The target is a Sel1 repeat family protein from Thiospirillum jenense.

Target sequence: MQLLAEQGNAKAQSNLGVMYENGRGVAQDYAEAVRWFRKAADQGDAKAQLNFGVKYFEGRGIKQDYAEALRWFRKAADQGFAQAQSNLGVMYAEGQGVTQDDAEALKWFKLAEAAGNTDATKACAELSKLMTPEQIATAQQRATEWMQKRQATAPQ

Starting binder, a 68-residue minibinder: MTDEERARELAEMLEEAAREGNREAFEKAFEEMKKLPPDIQGQFLSREAYLEYLRFIALGELDENEEQ

In silico complex, binder last:
Amino acid sequence: MQLLAEQGNAKAQSNLGVMYENGRGVAQDYAEAVRWFRKAADQGDAKAQLNFGVKYFEGRGIKQDYAEALRWFRKAADQGFAQAQSNLGVMYAEGQGVTQDDAEALKWFKLAEAAGNTDATKACAELSKLMTPEQIATAQQRATEWMQKRQATAPQ
Amino acid sequence: MTDEERARELAEMLEEAAREGNREAFEKAFEEMKKLPPDIQGQFLSREAYLEYLRFIALGELDENEEQ
Repeated sequence: MQLLAEQGNAKAQSNLGVMYENGRGVAQDYAEAVRWFRKAADQGDAKAQLNFGVKYFEGRGIKQDYAEALRWFRKAADQGFAQAQSNLGVMYAEGQGVTQDDAEALKWFKLAEAAGNTDATKACAELSKLMTPEQIATAQQRATEWMQKRQATAPQ
Repeated sequence: MTDEERARELAEMLEEAAREGNREAFEKAFEEMKKLPPDIQGQFLSREAYLEYLRFIALGELDENEEQ
């Protein structure tokens, strides 16, 4: 795994980052985890983009920065990565690194739910209780437009 | 115990669990609150409590053996 990661394999780099974060097979080292996540995330690995975003969100091994967390979650979410879509939903609901927007939050939770994330189903239900019917309709329209745009730009 | 008294007790538990970062206790108390009538829930659950619940259930990362 480490040799493949040093040779630039993005999946190996992502997994090595997780190993350093958890101290599996290596001594736990959050800064080293961040280094490997960044390498894989820069290559577009969606799992690494998610996990790198979480490091910025938590400030573990790197200085906390919600704007950077948002950027990396967005990259993974735009690839359809359900957990990143769920994380974006949380950030918009809380207004972390971005202006708070419940319709945008619900949009991302709906997209994560459509991708099979069961916790996103619960998130949709609970956030909807705080929203007007108009906000809920806006969220649905945004989710539909996002899916249509993604389908239109995907390889045929 | 009335629904209102139970809800007040649960709301206090939610605040304590949030301060301690105790996800399990928070989720349990939140799920118990959901069993109460909706108008009671609305009186005792703040937006902050809903948002904390969302963070606990929806924010996450993946291990080396997990895929999406």

All structures and binding effects described here are computed, not measured.

## Mutant 1

Problem: Estimate whether the binder replacements F30Y, L59E, E61R and N65S together improve, impair or maintain binding.

Solution: They likely impair it greatly. In the binder's loop, Leu59 lies against target Phe57, Asn87 and Val90, whereas Glu59 keeps only Phe57. Arg61 gives up the salt bridge from Glu61 to target Lys55. Tyr30, Arg61 and Ser65 gain hydrogen bonds to target Glu126, Gln83 and Lys47, respectively. Putting charge on a greasy patch may be costly, but no replacement is isolated.

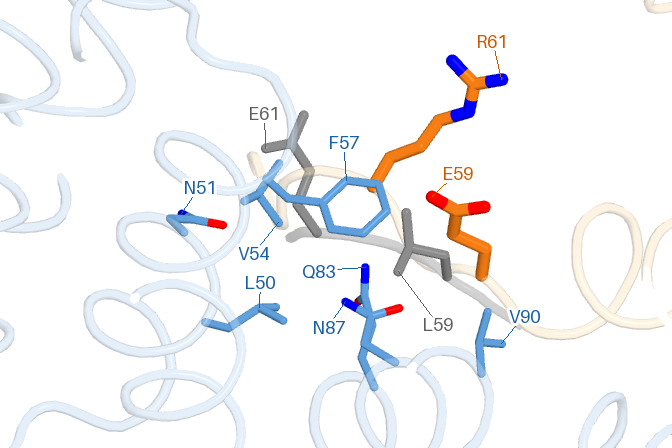
E61R and L59E near target Val54, Phe57, Gln83 and Val90, with old side chains gray, new ones orange and target residues blue. The close-ups each come from a single predicted structure, whose polar contacts are dashed; the description keeps to bonds found in a majority of the models.

## Mutant 2

Problem: State whether E64A is predicted to be favourable or unfavourable for binding.

Solution: Neither; it looks neutral. Ala64 loses the loop's Glu64 salt bridge to target Arg24, but still touches target Asn15 and Val18 and hydrogen-bonds through its backbone to target Lys47. That bridge seems dispensable.

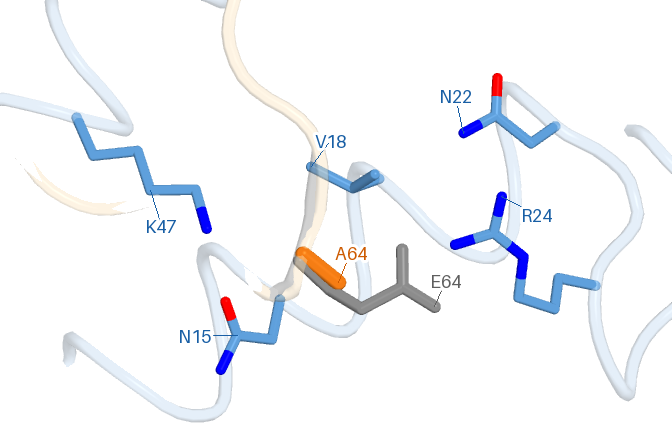
E64A beside target Asn15, Val18, Arg24 and Lys47.

## Mutant 3

Problem: Should I expect A58S to leave binding intact, or change it?

Solution: Expect it to stay intact. Like alanine, serine at this spot in helix 4 rests on target Phe109 and makes backbone hydrogen bonds to target Gln83 and Ser86. The small hydroxyl apparently fits without adding anything.

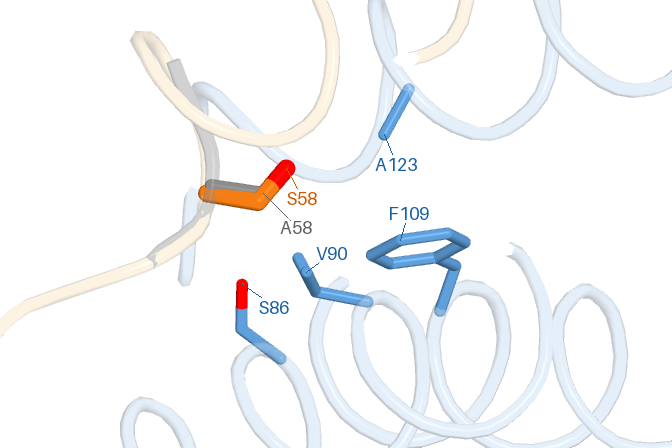
A58S beside target Ser86, Val90 and Phe109.

## Mutant 4

Problem: Before I order R55L, E61N, L62H and E66Q together, are they predicted to hurt binding?

Solution: Yes, predicted binding suffers badly. The replacements remove the salt bridges from Arg55 to target Glu94 and from Glu61 to target Lys55, along with the leucine that sits against target Leu50 and Phe81. Glu66 bonds only through its backbone. No reliable bound structure emerges, so the cause stays uncertain.

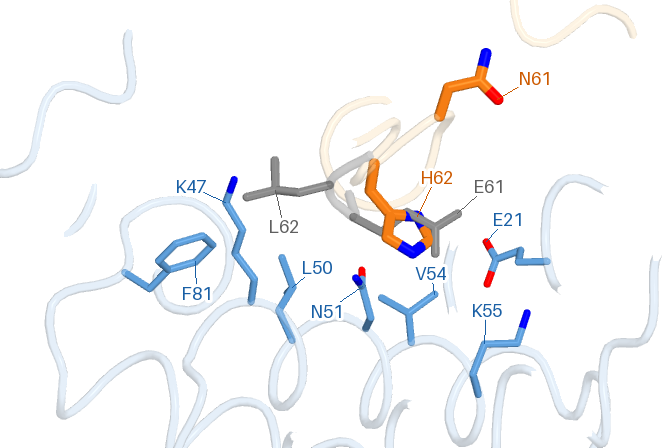
L62H and E61N near target Leu50, Val54, Lys55 and Phe81.

## Mutant 5

Problem: Is the E64K mutant expected to keep, gain or lose binding?

Solution: It is likely to lose binding. Of the Glu64 contacts, Lys64 keeps only target Val18, and neighbouring binder Asp63 loses its hydrogen bonds to target Asn22 and Lys47. Since alanine is tolerated, the problem is probably a positive charge near target Arg24 and Lys47, more than the missing salt bridge.

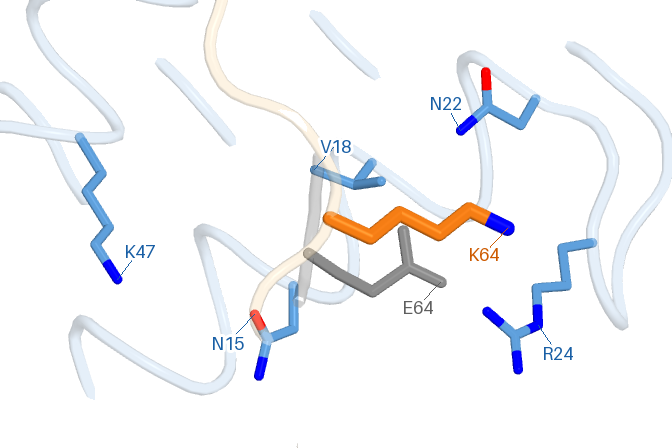
E64K beside target Val18, Asn22, Arg24 and Lys47.

## Mutant 6

Problem: Is L54I predicted to bind better than, worse than or the same as the best design so far?

Solution: Better, by prediction. Leu54 in helix 4 touches target Ala123 and Leu127; isoleucine keeps both and also reaches target Phe109 and Glu126. Branching closer to the backbone seems to fill this largely hydrophobic site more snugly. L54I is carried forward.

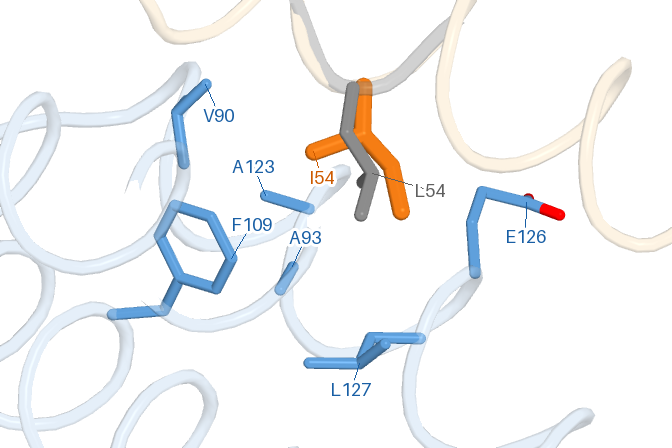
L54I among target Phe109, Ala123, Glu126 and Leu127.

## Mutant 7

Problem: Estimate whether Y50R improves, impairs or maintains binding.

Solution: It likely maintains it. Tyr50 in helix 4 lies along target Glu126, Lys129 and Leu130. Arginine keeps the latter two contacts and forms a salt bridge with Glu126, but its charge also sits close to Lys129. Attraction and repulsion may cancel.

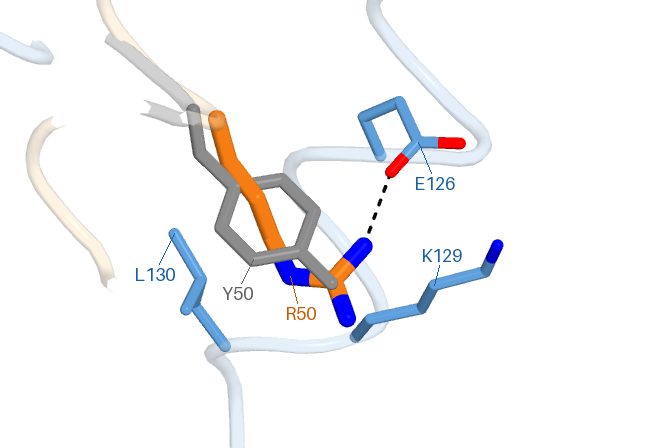
Y50R beside target Glu126, Lys129 and Leu130.

## Mutant 8

Problem: Is L59M favourable or unfavourable for predicted binding?

Solution: Neither; it appears neutral. Methionine, flexible and hydrophobic, covers target Phe57, Asn87 and Val90 just as leucine does. Leu59 stays for now.

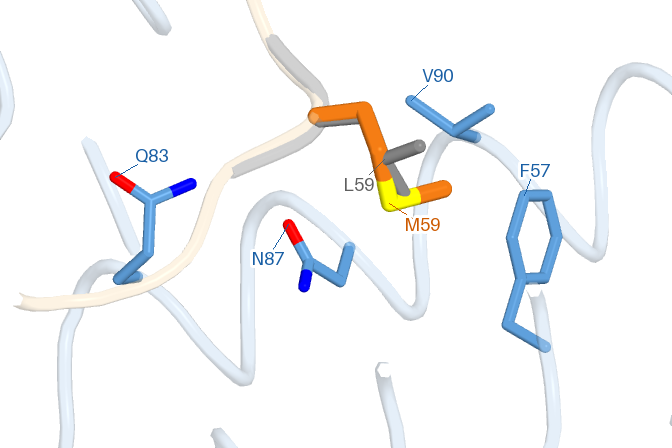
L59M beside target Phe57, Asn87 and Val90.

## Mutant 9

Problem: Should I expect E66R to change binding or leave it intact?

Solution: It should leave it intact. This residue in the binder's tail hydrogen-bonds to target Lys47 through its backbone both before and after, which may be why reversing the charge matters little.

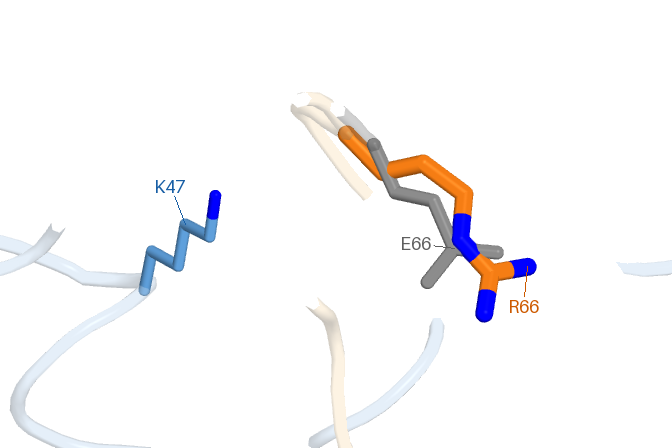
E66R beside target Lys47.

## Mutant 10

Problem: Before Q41M, R55M, L59Y and E64K go on the order sheet as one mutant, are they expected to hurt binding?

Solution: Yes, severely, in the prediction. Beforehand, Gln41 in helix 3 only grazes target Lys129, Arg55 touches target Val90, and Leu59 covers the patch around target Phe57. The mutant cannot be placed on the target with confidence. E64K, unfavourable alone, is a suspect, but the others may contribute.

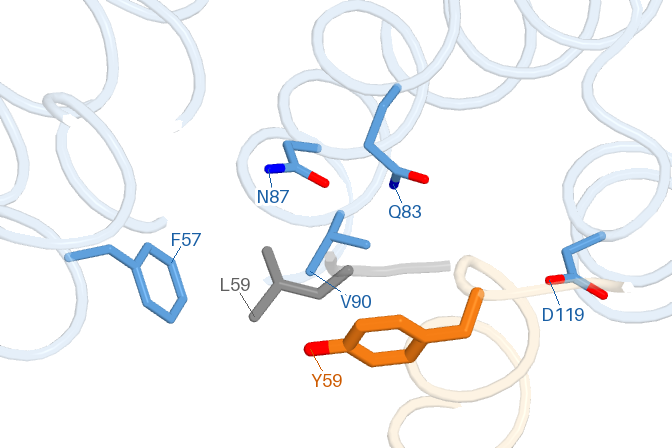
L59Y, laid onto the earlier design's pose, near target Phe57, Asn87 and Val90.

## Mutant 11

Problem: I would like to know whether L59F is expected to keep, gain or lose binding.

Solution: It is likely to keep it. Phenylalanine retains the leucine's contacts and extends to target Val54 and Phe73. The site evidently has room for a ring, though the contacts do not explain why the extra reach brings no predicted gain.

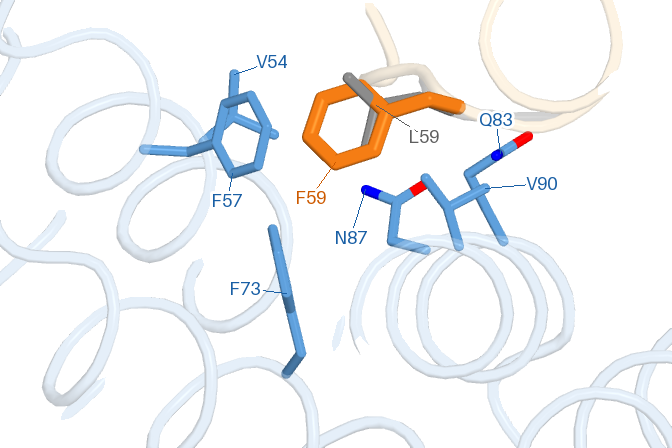
L59F among target Val54, Phe57, Phe73 and Val90.

## Mutant 12

Problem: Is R47H computed to be better, worse or the same as the best design so far?

Solution: Far worse, as computed. Arg47 in helix 4 forms a salt bridge with target Asp102 and a hydrogen bond to the backbone of target Ala93. With histidine, no dependable binding position is found. Shorter and mostly uncharged, it probably cannot supply these links, which marks Arg47 as a likely anchor.

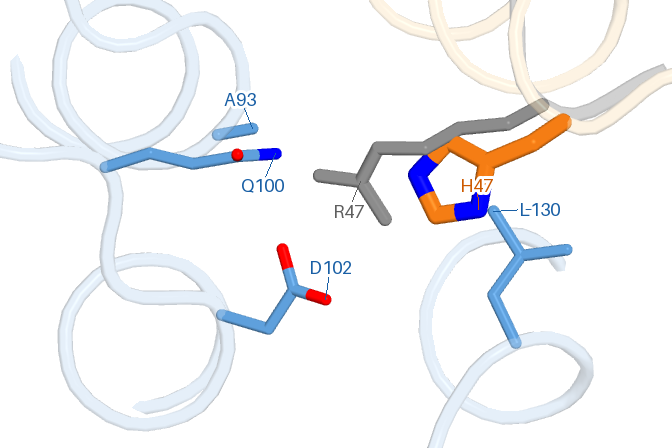
R47H near target Ala93, Gln100 and Asp102.

## Mutant 13

Problem: Estimate whether Y50P, R55K, I57V and A58E together improve, impair or maintain binding.

Solution: They likely impair it greatly. All lie in helix 4, where the original residues meet target Leu130, Val90, Lys122 and Phe109, respectively. Proline can break a helix, and glutamate brings bulk and charge to the alanine's close contact. Either could be responsible, but the modelled complex is too uncertain to tell.

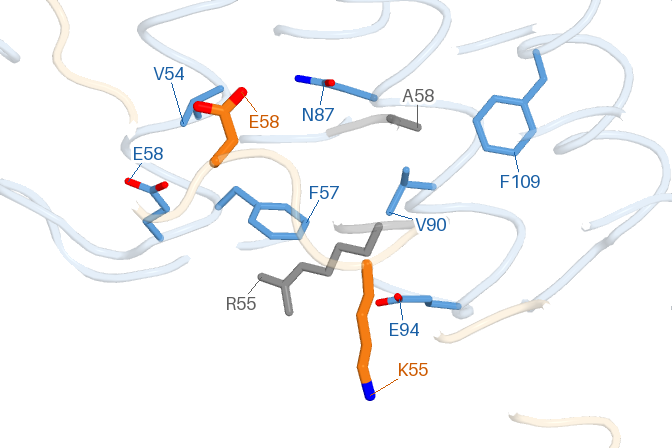
A58E and R55K, laid onto the earlier design's pose, near target Val90, Glu94 and Phe109.

## Mutant 14

Problem: State whether K34A, I57V, L59M and E67Q together are predicted to be favourable or unfavourable.

Solution: Favourable, in the model. Ala34 in helix 2 gives up the lysine's salt bridge to target Glu126, while binder Glu31 gains one to target Lys122. Val57 still touches Lys122, Met59 keeps the leucine's contacts, and position 67 has no lasting contact either way. The new charge pairing may help, but no single replacement can be credited, and L59M alone looks neutral. All four are carried forward.

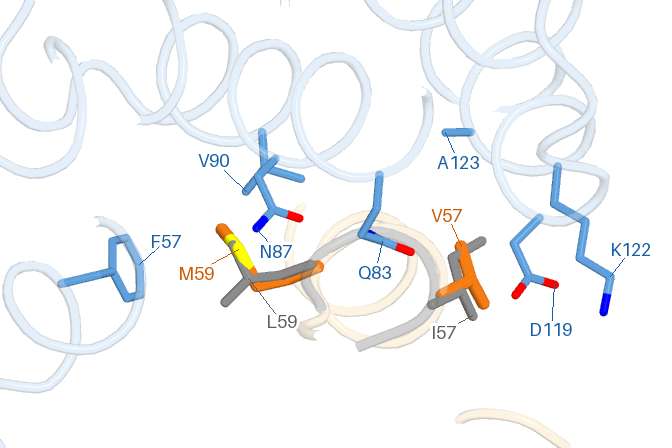
L59M and I57V near target Phe57, Val90 and Lys122.

## Mutant 15

Problem: Should I expect L51W to leave binding intact, or change it?

Solution: Expect a large change for the worse. Leu51 in helix 4 fits against target Ala93 and Glu94. Tryptophan keeps only Glu94, and binder Arg47 loses its hydrogen bond to the Ala93 backbone. The bulky ring probably disturbs this neighbouring anchor.

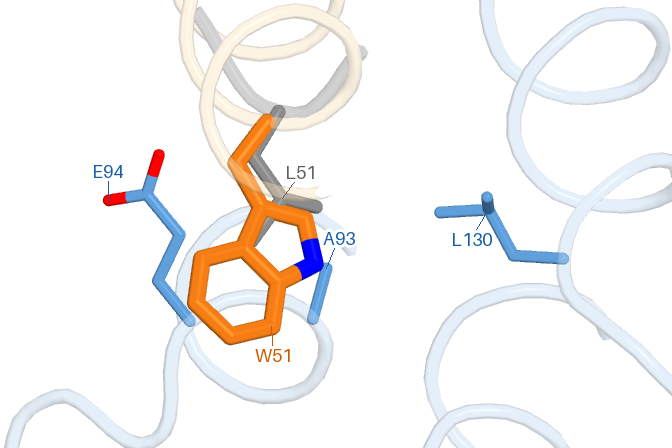
L51W beside target Ala93, Glu94 and Leu130.

## Mutant 16

Problem: Before I order E31P, A34P, R55A and E64D together, are they predicted to hurt binding?

Solution: Yes, predicted binding falls sharply. Pro31 loses the salt bridge to target Lys122, and Ala55 loses the one to target Glu94. The shorter Asp64 still pairs with target Arg24 but drops its other contacts. The prolines may also distort helix 2, where Phe30 leaves target Glu126. These effects cannot be separated.

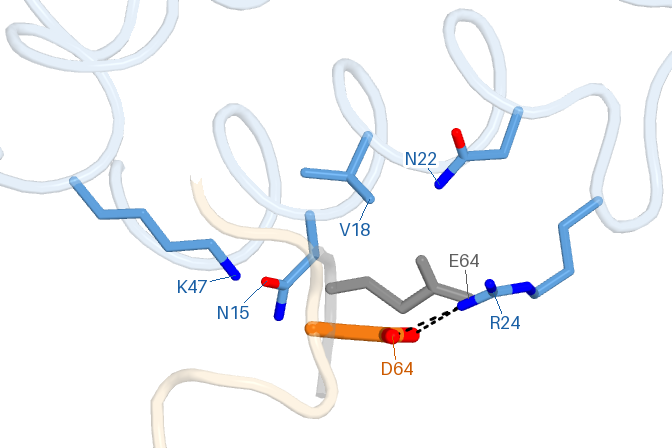
E64D beside target Asn15, Val18, Arg24 and Lys47.

## Mutant 17

Problem: Is the Y50F mutant expected to keep, gain or lose binding?

Solution: It is likely to keep it. Phenylalanine lies on target Glu126, Lys129 and Leu130 just as tyrosine does, so the hydroxyl seems unnecessary.

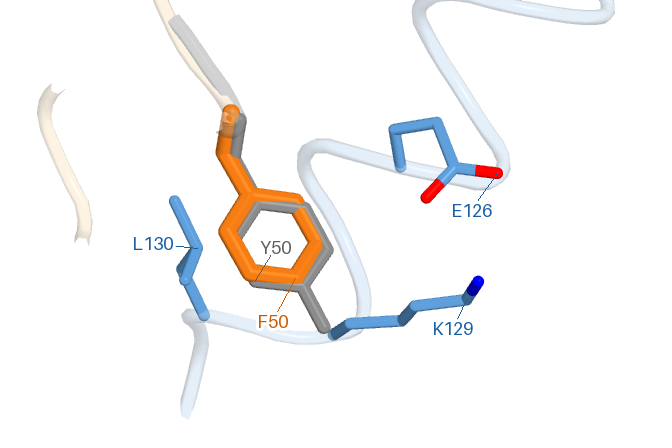
Y50F beside target Glu126, Lys129 and Leu130.

## Mutant 18

Problem: Is the mutant with R47K, V57A, G60A and D63G predicted to be better, worse or the same as the best design so far?

Solution: Much worse, by prediction. Binder Lys47 loses the arginine's bonds to target Ala93 and Asp102. Ala57 still touches target Lys122, and Ala60 keeps its backbone bond to target Asn87. Gly63 loses the backbone bond to target Lys47, and binder Glu61 parts from target Lys55. Given R47H, losing the arginine is a plausible cause, though it is not isolated here.

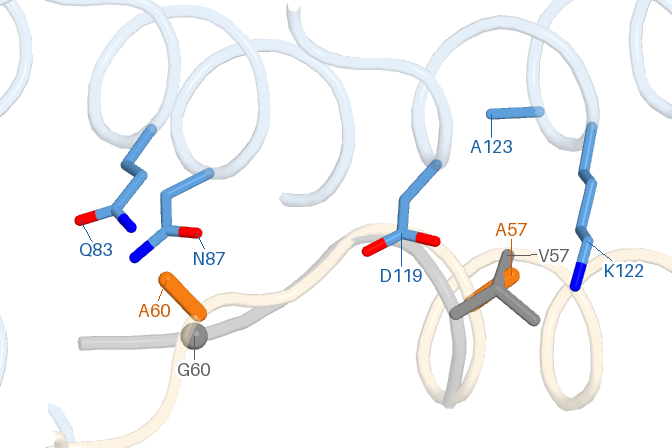
G60A and V57A near target Gln83, Asn87 and Lys122.

## Mutant 19

Problem: Estimate whether D63G alone improves, impairs or maintains binding.

Solution: It likely maintains it. Glycine loses the backbone hydrogen bond to target Lys47, and the binder shifts. Gly60 releases target Asn87, while Val57 gains target Ala123 and Leu62 gains target Val54, perhaps in compensation. D63G alone therefore seems not to explain the previous mutant's result.

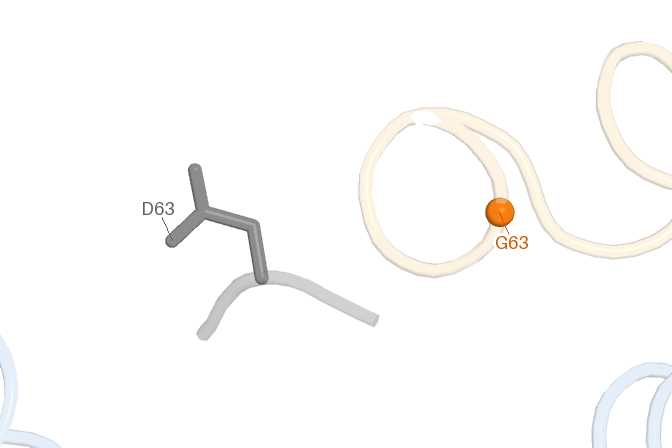
D63G, with the old binder laid onto the new pose and no target residue close enough to be drawn.

## The resulting design

The best design overall is mutant 14, carrying K34A, L54I, I57V, L59M and E67Q. It is predicted to bind far better than the starting binder, with a confidently modelled interface.

Final sequence: MTDEERARELAEMLEEAAREGNREAFEKAFEEMAKLPPDIQGQFLSREAYLEYIRFVAMGELDENEQQ

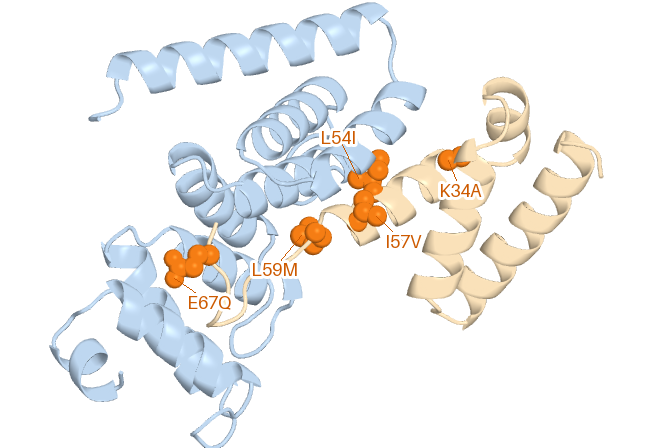
The final complex, with the target pale blue, the binder pale orange and side chains that differ from the start as orange spheres.

## What this target wants

The predictions favour a binder anchored by helix 4. They favour arginine at 47, reaching target Asp102 and Ala93, with leucine beside it at 51. Isoleucine suits position 54, against target Phe109, Ala123 and Leu127. Position 58 accepts small alanine or serine, while 50 takes tyrosine, phenylalanine or arginine.

In the loop, position 59 accepts leucine, methionine or phenylalanine against target Phe57 and Val90. Binder Arg55, Glu61 and Leu62 are sensible to keep, although they are only ever replaced alongside other residues. Positions 63 and 66 look tolerant, and 64 can do without its negative charge.

The predictions argue against histidine at 47, tryptophan at 51 and lysine at 64. With less certainty, since the evidence comes from combined replacements, they also disfavour lysine at 47, glutamate at 58 or 59, and prolines within the contacting helices.